# Designing a minibinder against a DH domain-containing protein

The target is a DH domain-containing protein from Euteleosteomorpha.

Target sequence: MLSSERQYVAVLKGVEETYLPLLEGPDTPSSLRGKADLLFPKWASLSSFHSQNLLPAMEGALLQSLLQQDLFSKYREEFLQYSHYIRIKPELDSPLVTQAADFFKLRLPATPPLSPLSFPHCLQAPTLRLEQYCDALEELGGLNPASDSSLSVLRHVQRHGEDLRASDLIVGCPVRTPDLKLNSQLWAEAKLK

Starting binder: MSPSAIMFILLFLLEKFEENPGGEFEEAAPVMRAFGASDEEAREIFRMYREIMRRRAERRARR

In silico complex, binder last:
């Protein structure tokens, strides 16, 4: 867990050091301009959470032997940022991703396809990390009650993001606001036609 | 020892021995002691680790 958490933090920071600065540069195509938050949703918040809170807490647990609360439950609100990442993230075959991939290919040295810092991997990295946490916690099933609680937190985060994403697709509008009543009315009107 | 501490010890052992999954208690004991486990706690945690490894082997045999 600790080594893989360090690797994940390196991926989060790597995107902030490579792909994100290119999207803010003067050579950015109009199709990509201003779209960093659509391509990499919540990235600064996720990166800060892992580097400033979660990883130091894991490292501190090794030194102090005094964990009184599981970190997934402690940081439930910070993990809920992943629900918004899942809601907003583009599909890998979308025009936005295809255009970004072409732009990065022209500006960056080729990366091995399986590299943790390859663009396709970086796009999926937060989703893959949640699954890695869940897979590890599921293996402890029936042996440890804290793992069941932690798994419940992460599965809720995943399901909530998937539900928000599905709701956006049903109404045909990428609404990111809490006004779900208006979205429901638009969906109902479309169905009547 | 708290269920949360045991959880993280198990997660550390599983990652540490991913490439050498047949480790003996003596190889795992320093990790568990670093987290503050007593000898009795360490043996119980190691039994849980071995059960996880047994479940992994069982899943591979079904494929």
């Amino acid at each position: 867990m600790l080594s893989s958490e360090r690797q994940y933090v390196a991926v989060l920071k790597g995107v902030e050091e490579t792909y994100l600065p290119l999207l803010e540069g003067p050579d950015t195509p109009s199709s990509l301009r201003g779209k960093a938050d659509l391509l990499f949703p919540k990235w600064a918040s996720l990166s800060s959470f892992h580097s400033q809170n979660l990883l130091p807490a894991m490292e501190g647990a090794l030194l102090q032997s005094l964990l009184q609360q599981d970190l997934f439950s402690k940081y439930r609100e910070e993990f809920l940022q992943y629900s918004h990442y899942i809601r907003i993230k583009p599909e890998l075959d979308s025009p936005l991703v295809t255009q970004a991939a072409d732009f990065f290919k022209l500006r960056l040295p080729a990366t091995p396809p399986l590299s943790p810092l390859s663009f396709p991997h970086c796009l999926q990295a937060p989703t893959l990390r949640l699954e890695q946490y869940c897979d590890a916690l599921e293996e402890l099933g029936g042996l440890n009650p804290a793992s069941d609680s932690s798994l419940s937190v992460l599965r809720h985060v995943q399901r909530h993001g998937e539900d928000l994403r599905a709701s956006d697709l049903i109404v045909g509008c990428p609404v990111r606001t809490p006004d779900l009543k208006l979205n429901s009315q638009l969906w109902a009107e479309a169905k009547l036609k | 020892m708290s269920p949360s501490a045991i959880m993280f010890i198990l997660l550390f052992l599983l990652e540490k021995f991913e490439e050498n999954p047949g480790g003996e208690f003596e190889e795992a004991a320093p990790v568990m002691r670093a987290f503050g486990a007593s000898d009795e706690e360490a043996r119980e945690i190691f039994r849980m680790y071995r059960e996880i490894m047994r479940r992994r082997a069982e899943r591979r045999a079904r494929r």

The structures and binding effects described here may be plausible, but all are computed rather than measured.

## Binder helix 2 and target Ser65

A34S leaves the starting design a stronger predicted binder. Ala34, in binder helix 2, makes a backbone hydrogen bond to target Ser65, whereas serine only grazes Ser65 and Leu62. Meanwhile, binder Phe8 shifts from target Leu71 to Met58 and Ala61, so the gain may be indirect. This design becomes the template, the best so far, on which further mutations are made.

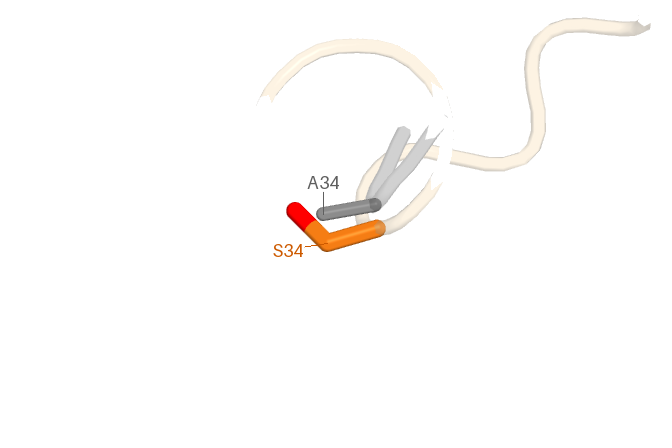
A34S, with the old side chain gray and the new one orange; target residues, blue in close-ups, are too distant to appear here. Only one of the repeated predictions is pictured each time, with dashes for its possible hydrogen bonds; the text follows the consensus of the predictions, so the two can differ.

## Binder helix 1 and its surroundings

Under E15R/I52M, predicted binding is far worse. In the template, binder Glu15 hydrogen-bonds to the target backbone from Met1 to Ser4, and binder Ile52 rests against target Glu139, Leu140 and Leu143. The mutant cannot be placed reliably. A helix's first turn exposes backbone NH groups that suit a carboxylate, so arginine is the likelier culprit. The template stays.

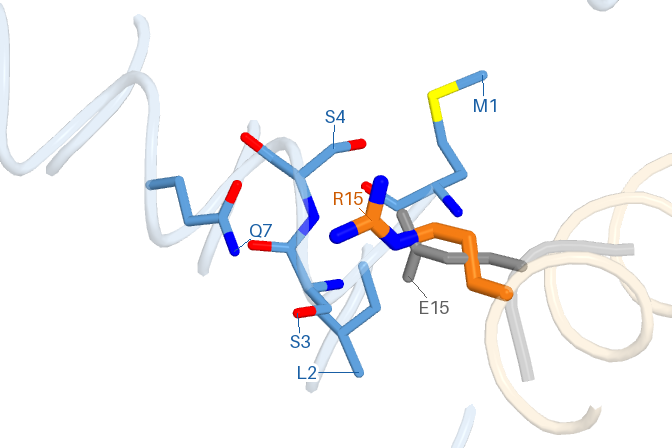
E15R overlaid on the template's pose, beside target Met1 to Ser4 and Gln7.

Following L10D/E15S/F35L/R55P, the modelled complex shows severely impaired binding, and the mutations are dropped. In the template, binder Leu10 touches target Leu140, Phe35 meets target Ala61 and Leu62, and Arg55 bonds to the backbone of target Gly141. No dependable arrangement remains. Charge beside a hydrophobic patch, loss of the binder's Glu15 and a proline within helix 3 could all contribute.

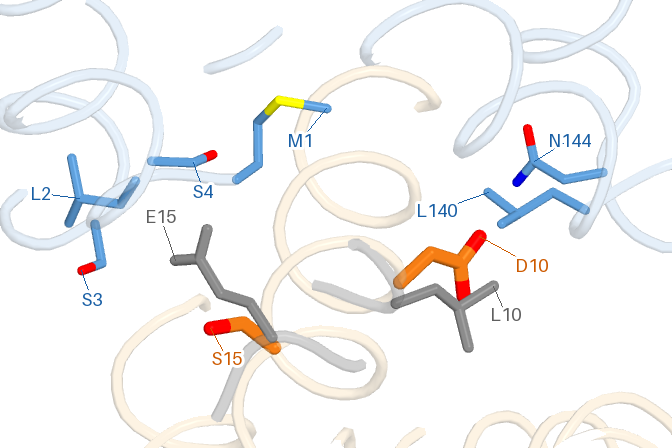
E15S and L10D overlaid on the template's pose, with target Met1 to Ser4, Leu140 and Asn144.

A5I/F8E is expected to leave the binder much weaker, and is not kept. Binder Ala5 only brushes target Leu67, but Phe8 lies against target Met58, Ala61 and Leu67. The mutant's position is uncertain; plausibly, glutamate pays too much to shed its water among these nonpolar side chains.

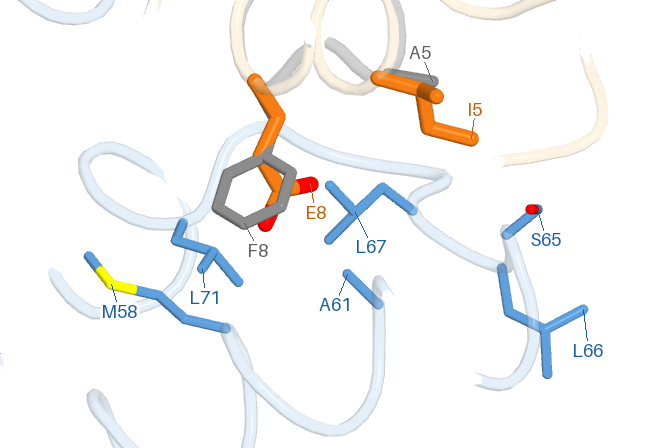
F8E and A5I overlaid on the template's pose, near target Met58, Ala61, Leu67 and Leu71.

Under A5K/L11V, computed binding is far worse, and the template stands. Binder Leu11 sits among target Met1, Ala136 and Leu140, while the mutant finds no convincing fit. Valine is shorter and less favorable in a helix, so it may underfill this site, although the lysine introduced near target Leu67 could also be responsible.

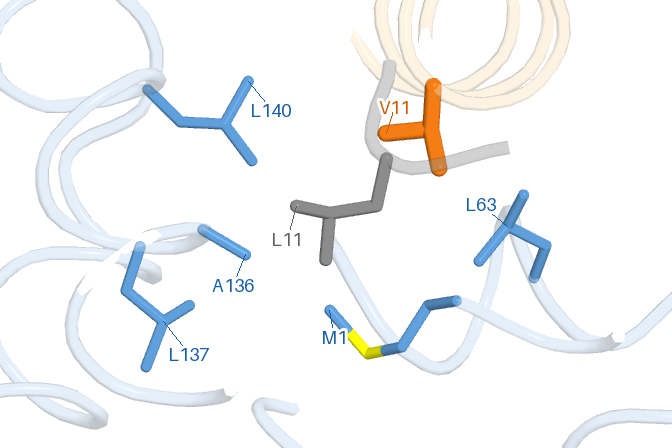
L11V among target Met1, Leu63, Ala136, Leu137 and Leu140.

Following P3D/A5G/F8W/F35Y, the complex shows improved predicted binding, and this becomes the template. Binder Trp8 keeps phenylalanine's contacts with target Met58 and Leu67, trades Ala61 for Leu71 and Phe72, and hydrogen-bonds to the Gln69 backbone. Binder Gly5 gains a backbone-to-backbone bond with target Leu67, as binder Ser2 loses its bond to that residue. Binder Asp3 preserves proline's contacts with target Asn144 and Pro145, while Tyr35 retains only target Leu62.

Tryptophan's large ring and NH donor seem well matched to this patch, and glycine may allow a closer approach, but neither mutation is tested alone.

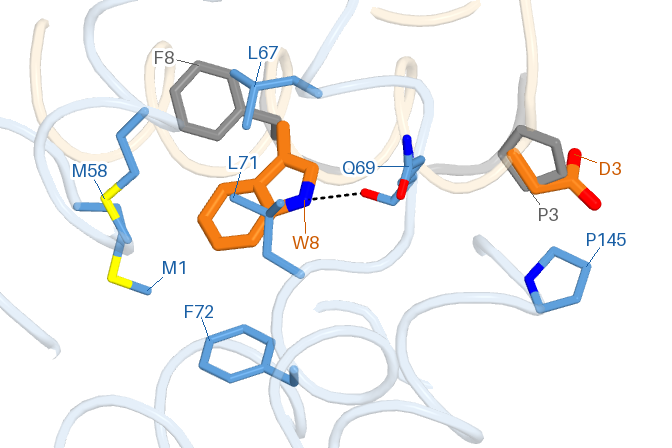
F8W and P3D, with target Met58, Leu67, Gln69, Leu71, Phe72 and Pro145.

## The flanks around target Glu139 and Gln69

I6S/L14R/M48E/E51D leaves a much weaker predicted binder and is discarded. Two marginal binder positions gain contacts: Ser6 hydrogen-bonds to target Asn144, and Arg14 forms a salt bridge with target Glu139. However, binder residues 48 and 51 nearly lose touch with target Leu143, and binder Arg55 loses its bond to target Gly141. The new polar contacts apparently cannot repay a loosened helix 3.

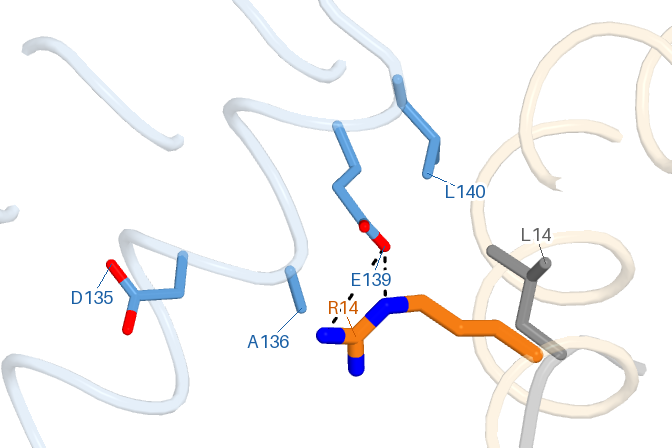
L14R beside target Asp135, Ala136, Glu139 and Leu140.

Under S4R/L14V/E15K/R59G, modelled binding is far worse, so the template is retained. There, binder Ser4 bonds to the backbone of target Asp70, Leu14 skims target Glu139 and Leu140, and Arg59 pairs with Glu139. The mutant has no trustworthy placement. Lysine at binder position 15 probably suits the target's helix start poorly, while glycine at 59 cannot form the salt bridge.

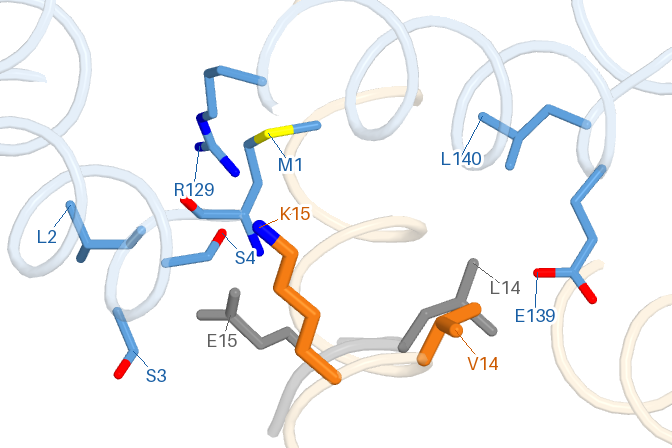
E15K and L14V overlaid on the template's pose, with target Met1 to Ser4, Glu139 and Leu140.

Following S2T/L10I/Y35L/R56E, the computed complex shows greatly impaired binding, and nothing is carried forward. In the template, binder Ser2, Leu10 and Tyr35 meet target Gln68, Leu140 and Leu62 respectively, and binder Arg56 forms a salt bridge with target Glu139. The new contacts cannot be assigned, but turning that attraction into repulsion is one likely cost.

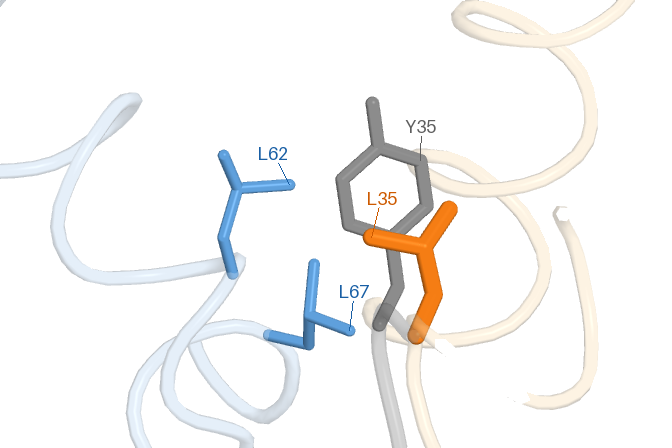
Y35L beside target Leu62 and Leu67.

S4F/I6G/F12Y/L14I makes for a far weaker predicted binder, and the template holds. Phenylalanine at binder position 4 loses serine's contacts with target Gln69 and Asp70. Binder residue 12 moves from target Met1, Leu2 and Met58 to Leu62, while positions 6 and 14 remain peripheral. Binder Asp3 and Ile52 also stop packing against target Pro145 and Leu140 respectively, suggesting a wider disturbance.

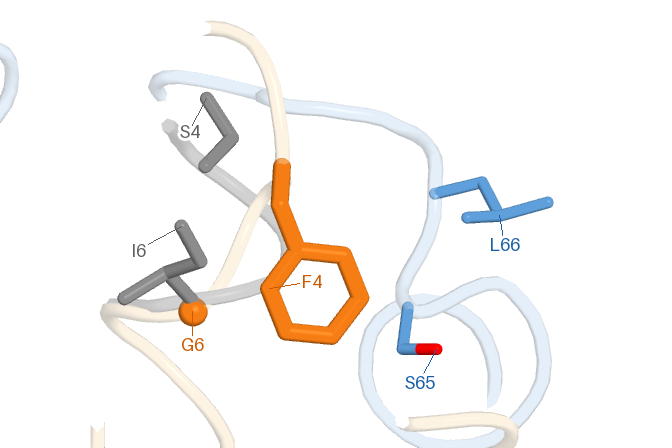
S4F and I6G near target Ser65 and Leu66, with the template overlaid on the new pose.

## The target's N-terminus and neighboring surface

Under L11Y, predicted binding is worse, so leucine stays. Binder Tyr11 still contacts target Met1, Ala136 and Leu140, and adds hydrogen bonds to the backbones of Ala136 and Leu137. Yet binder Phe12 and Glu15 no longer pack against target Met1, and Glu15 loses its bond to the target Ser4 backbone. The bulkier ring seems to gain its contacts at its neighbors' expense.

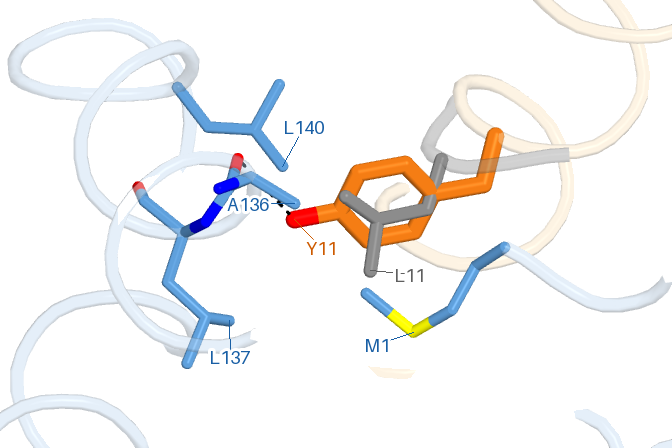
L11Y among target Met1, Ala136, Leu137 and Leu140.

Following E15N/R56G, the modelled complex shows sharply impaired binding, and both mutations are rejected. No reliable binding geometry emerges. Asparagine can hydrogen-bond, but lacks the charge and reach that binder Glu15 brings to the target's N-terminus. Glycine also removes a salt bridge to target Glu139, so either loss could matter.

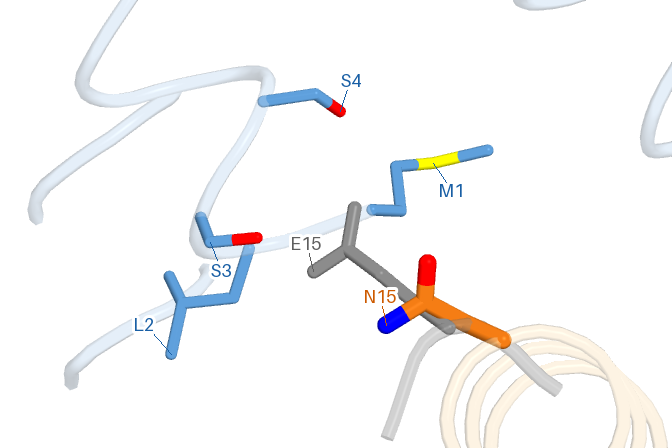
E15N beside target Met1, Leu2, Ser3 and Ser4.

S4D/E15D/E51N/R55L is predicted to leave the binder far weaker, and the template is unchanged. With no secure placement for the mutant, explanations are tentative. Binder Asp15 keeps its charge but may fall short of the target backbone, and binder Asp4 may repel target Asp70. In helix 3, both mutations alter partners of target Leu143, and leucine's side chain cannot hydrogen-bond to target Gly141.

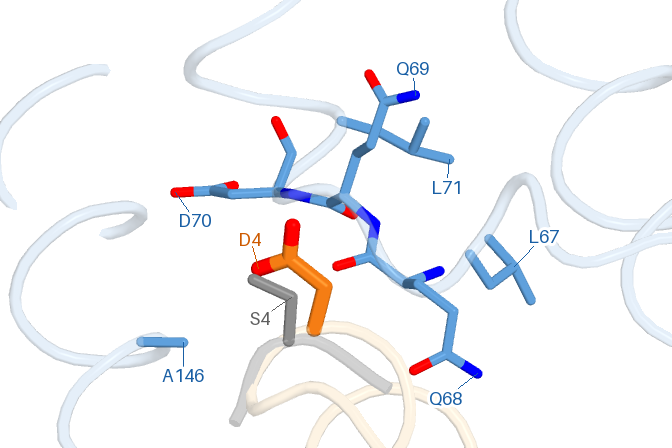
S4D overlaid on the template's pose, near target Leu67 to Leu71 and Ala146.

Under F12E/G22K, predicted binding is better, and both mutations join the template. Binder Phe12 rests on target Met1, Leu2 and Met58. Glutamate gives up Met58 but stays against Met1 and Leu2 and hydrogen-bonds to their backbones, joining binder Glu15 at the helix start. Binder position 22, in a loop, makes no lasting target contact before or after. Glu12 therefore offers the more direct explanation, though it is not tested alone.

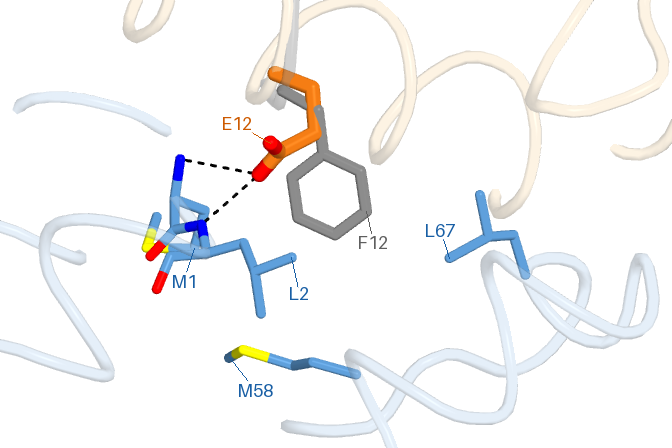
F12E with target Met1, Leu2, Met58 and Leu67.

Following D3H/I6E/L11R/R55H, the computed complex shows much poorer binding, and the template remains. The mutant cannot be positioned with confidence. Arginine at binder position 11 would bring bulk and charge among target Met1, Ala136 and Leu140, a probable mismatch. Changes at binder positions 3 and 6, near target Asn144, and at 55, near target Gly141, may add to the cost.

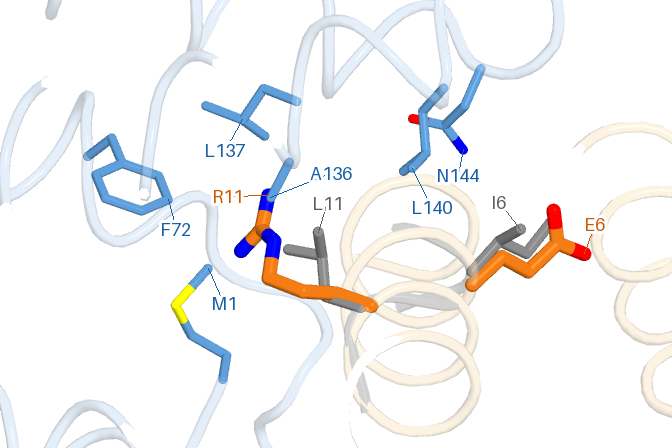
L11R and I6E overlaid on the template's pose, near target Met1, Ala136, Leu140 and Asn144.

## The whole interface

The best design carries P3D/A5G/F8W/F12E/G22K/A34S/F35Y and is predicted to bind far better than the starting binder, with a confidently modelled interface.

Final binder: MSDSGIMWILLELLEKFEENPKGEFEEAAPVMRSYGASDEEAREIFRMYREIMRRRAERRARR

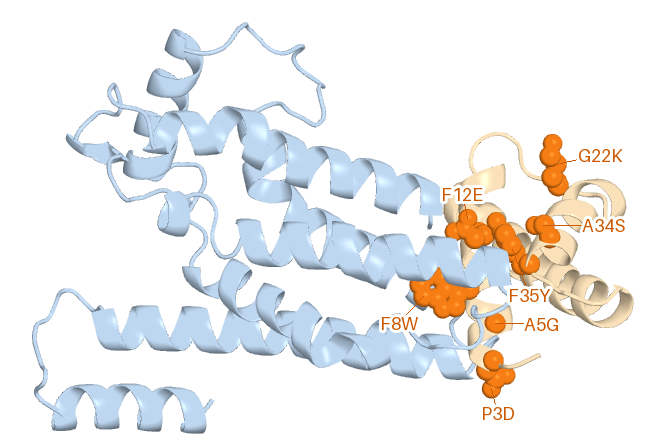
The final complex, with the target pale blue, the binder pale orange and side chains that differ from the start as orange spheres.

The predictions favor a binder whose helix 1 combines hydrophobic packing with acidic side chains. Trp8 lies against target Met58, Leu71 and Phe72, while binder Met7, Leu10 and Leu11 cover the region around target Leu137 and Leu140. Glutamates at binder positions 12 and 15 engage the backbone at the target's N-terminus, a site that could differ if this sequence is part of a longer protein.

Around this core, the favored binder has small residues at 4 and 5 beside the target's Leu67–Asp70 loop, serine at 34, and an aromatic ring at 35 against target Leu62. In helix 3, Met48, Glu51, Ile52 and Arg55 gather around target Leu143, and binder Arg56 and Arg59 pair with target Glu139.

The predictions argue most directly against tyrosine at binder position 11. Combined mutations also caution against replacing Glu15, putting charge at 8, 10 or 11, enlarging residue 4, or stripping helix 3 of its contacts. Added hydrogen bonds appear to be a poor trade when they disrupt the contacts around them.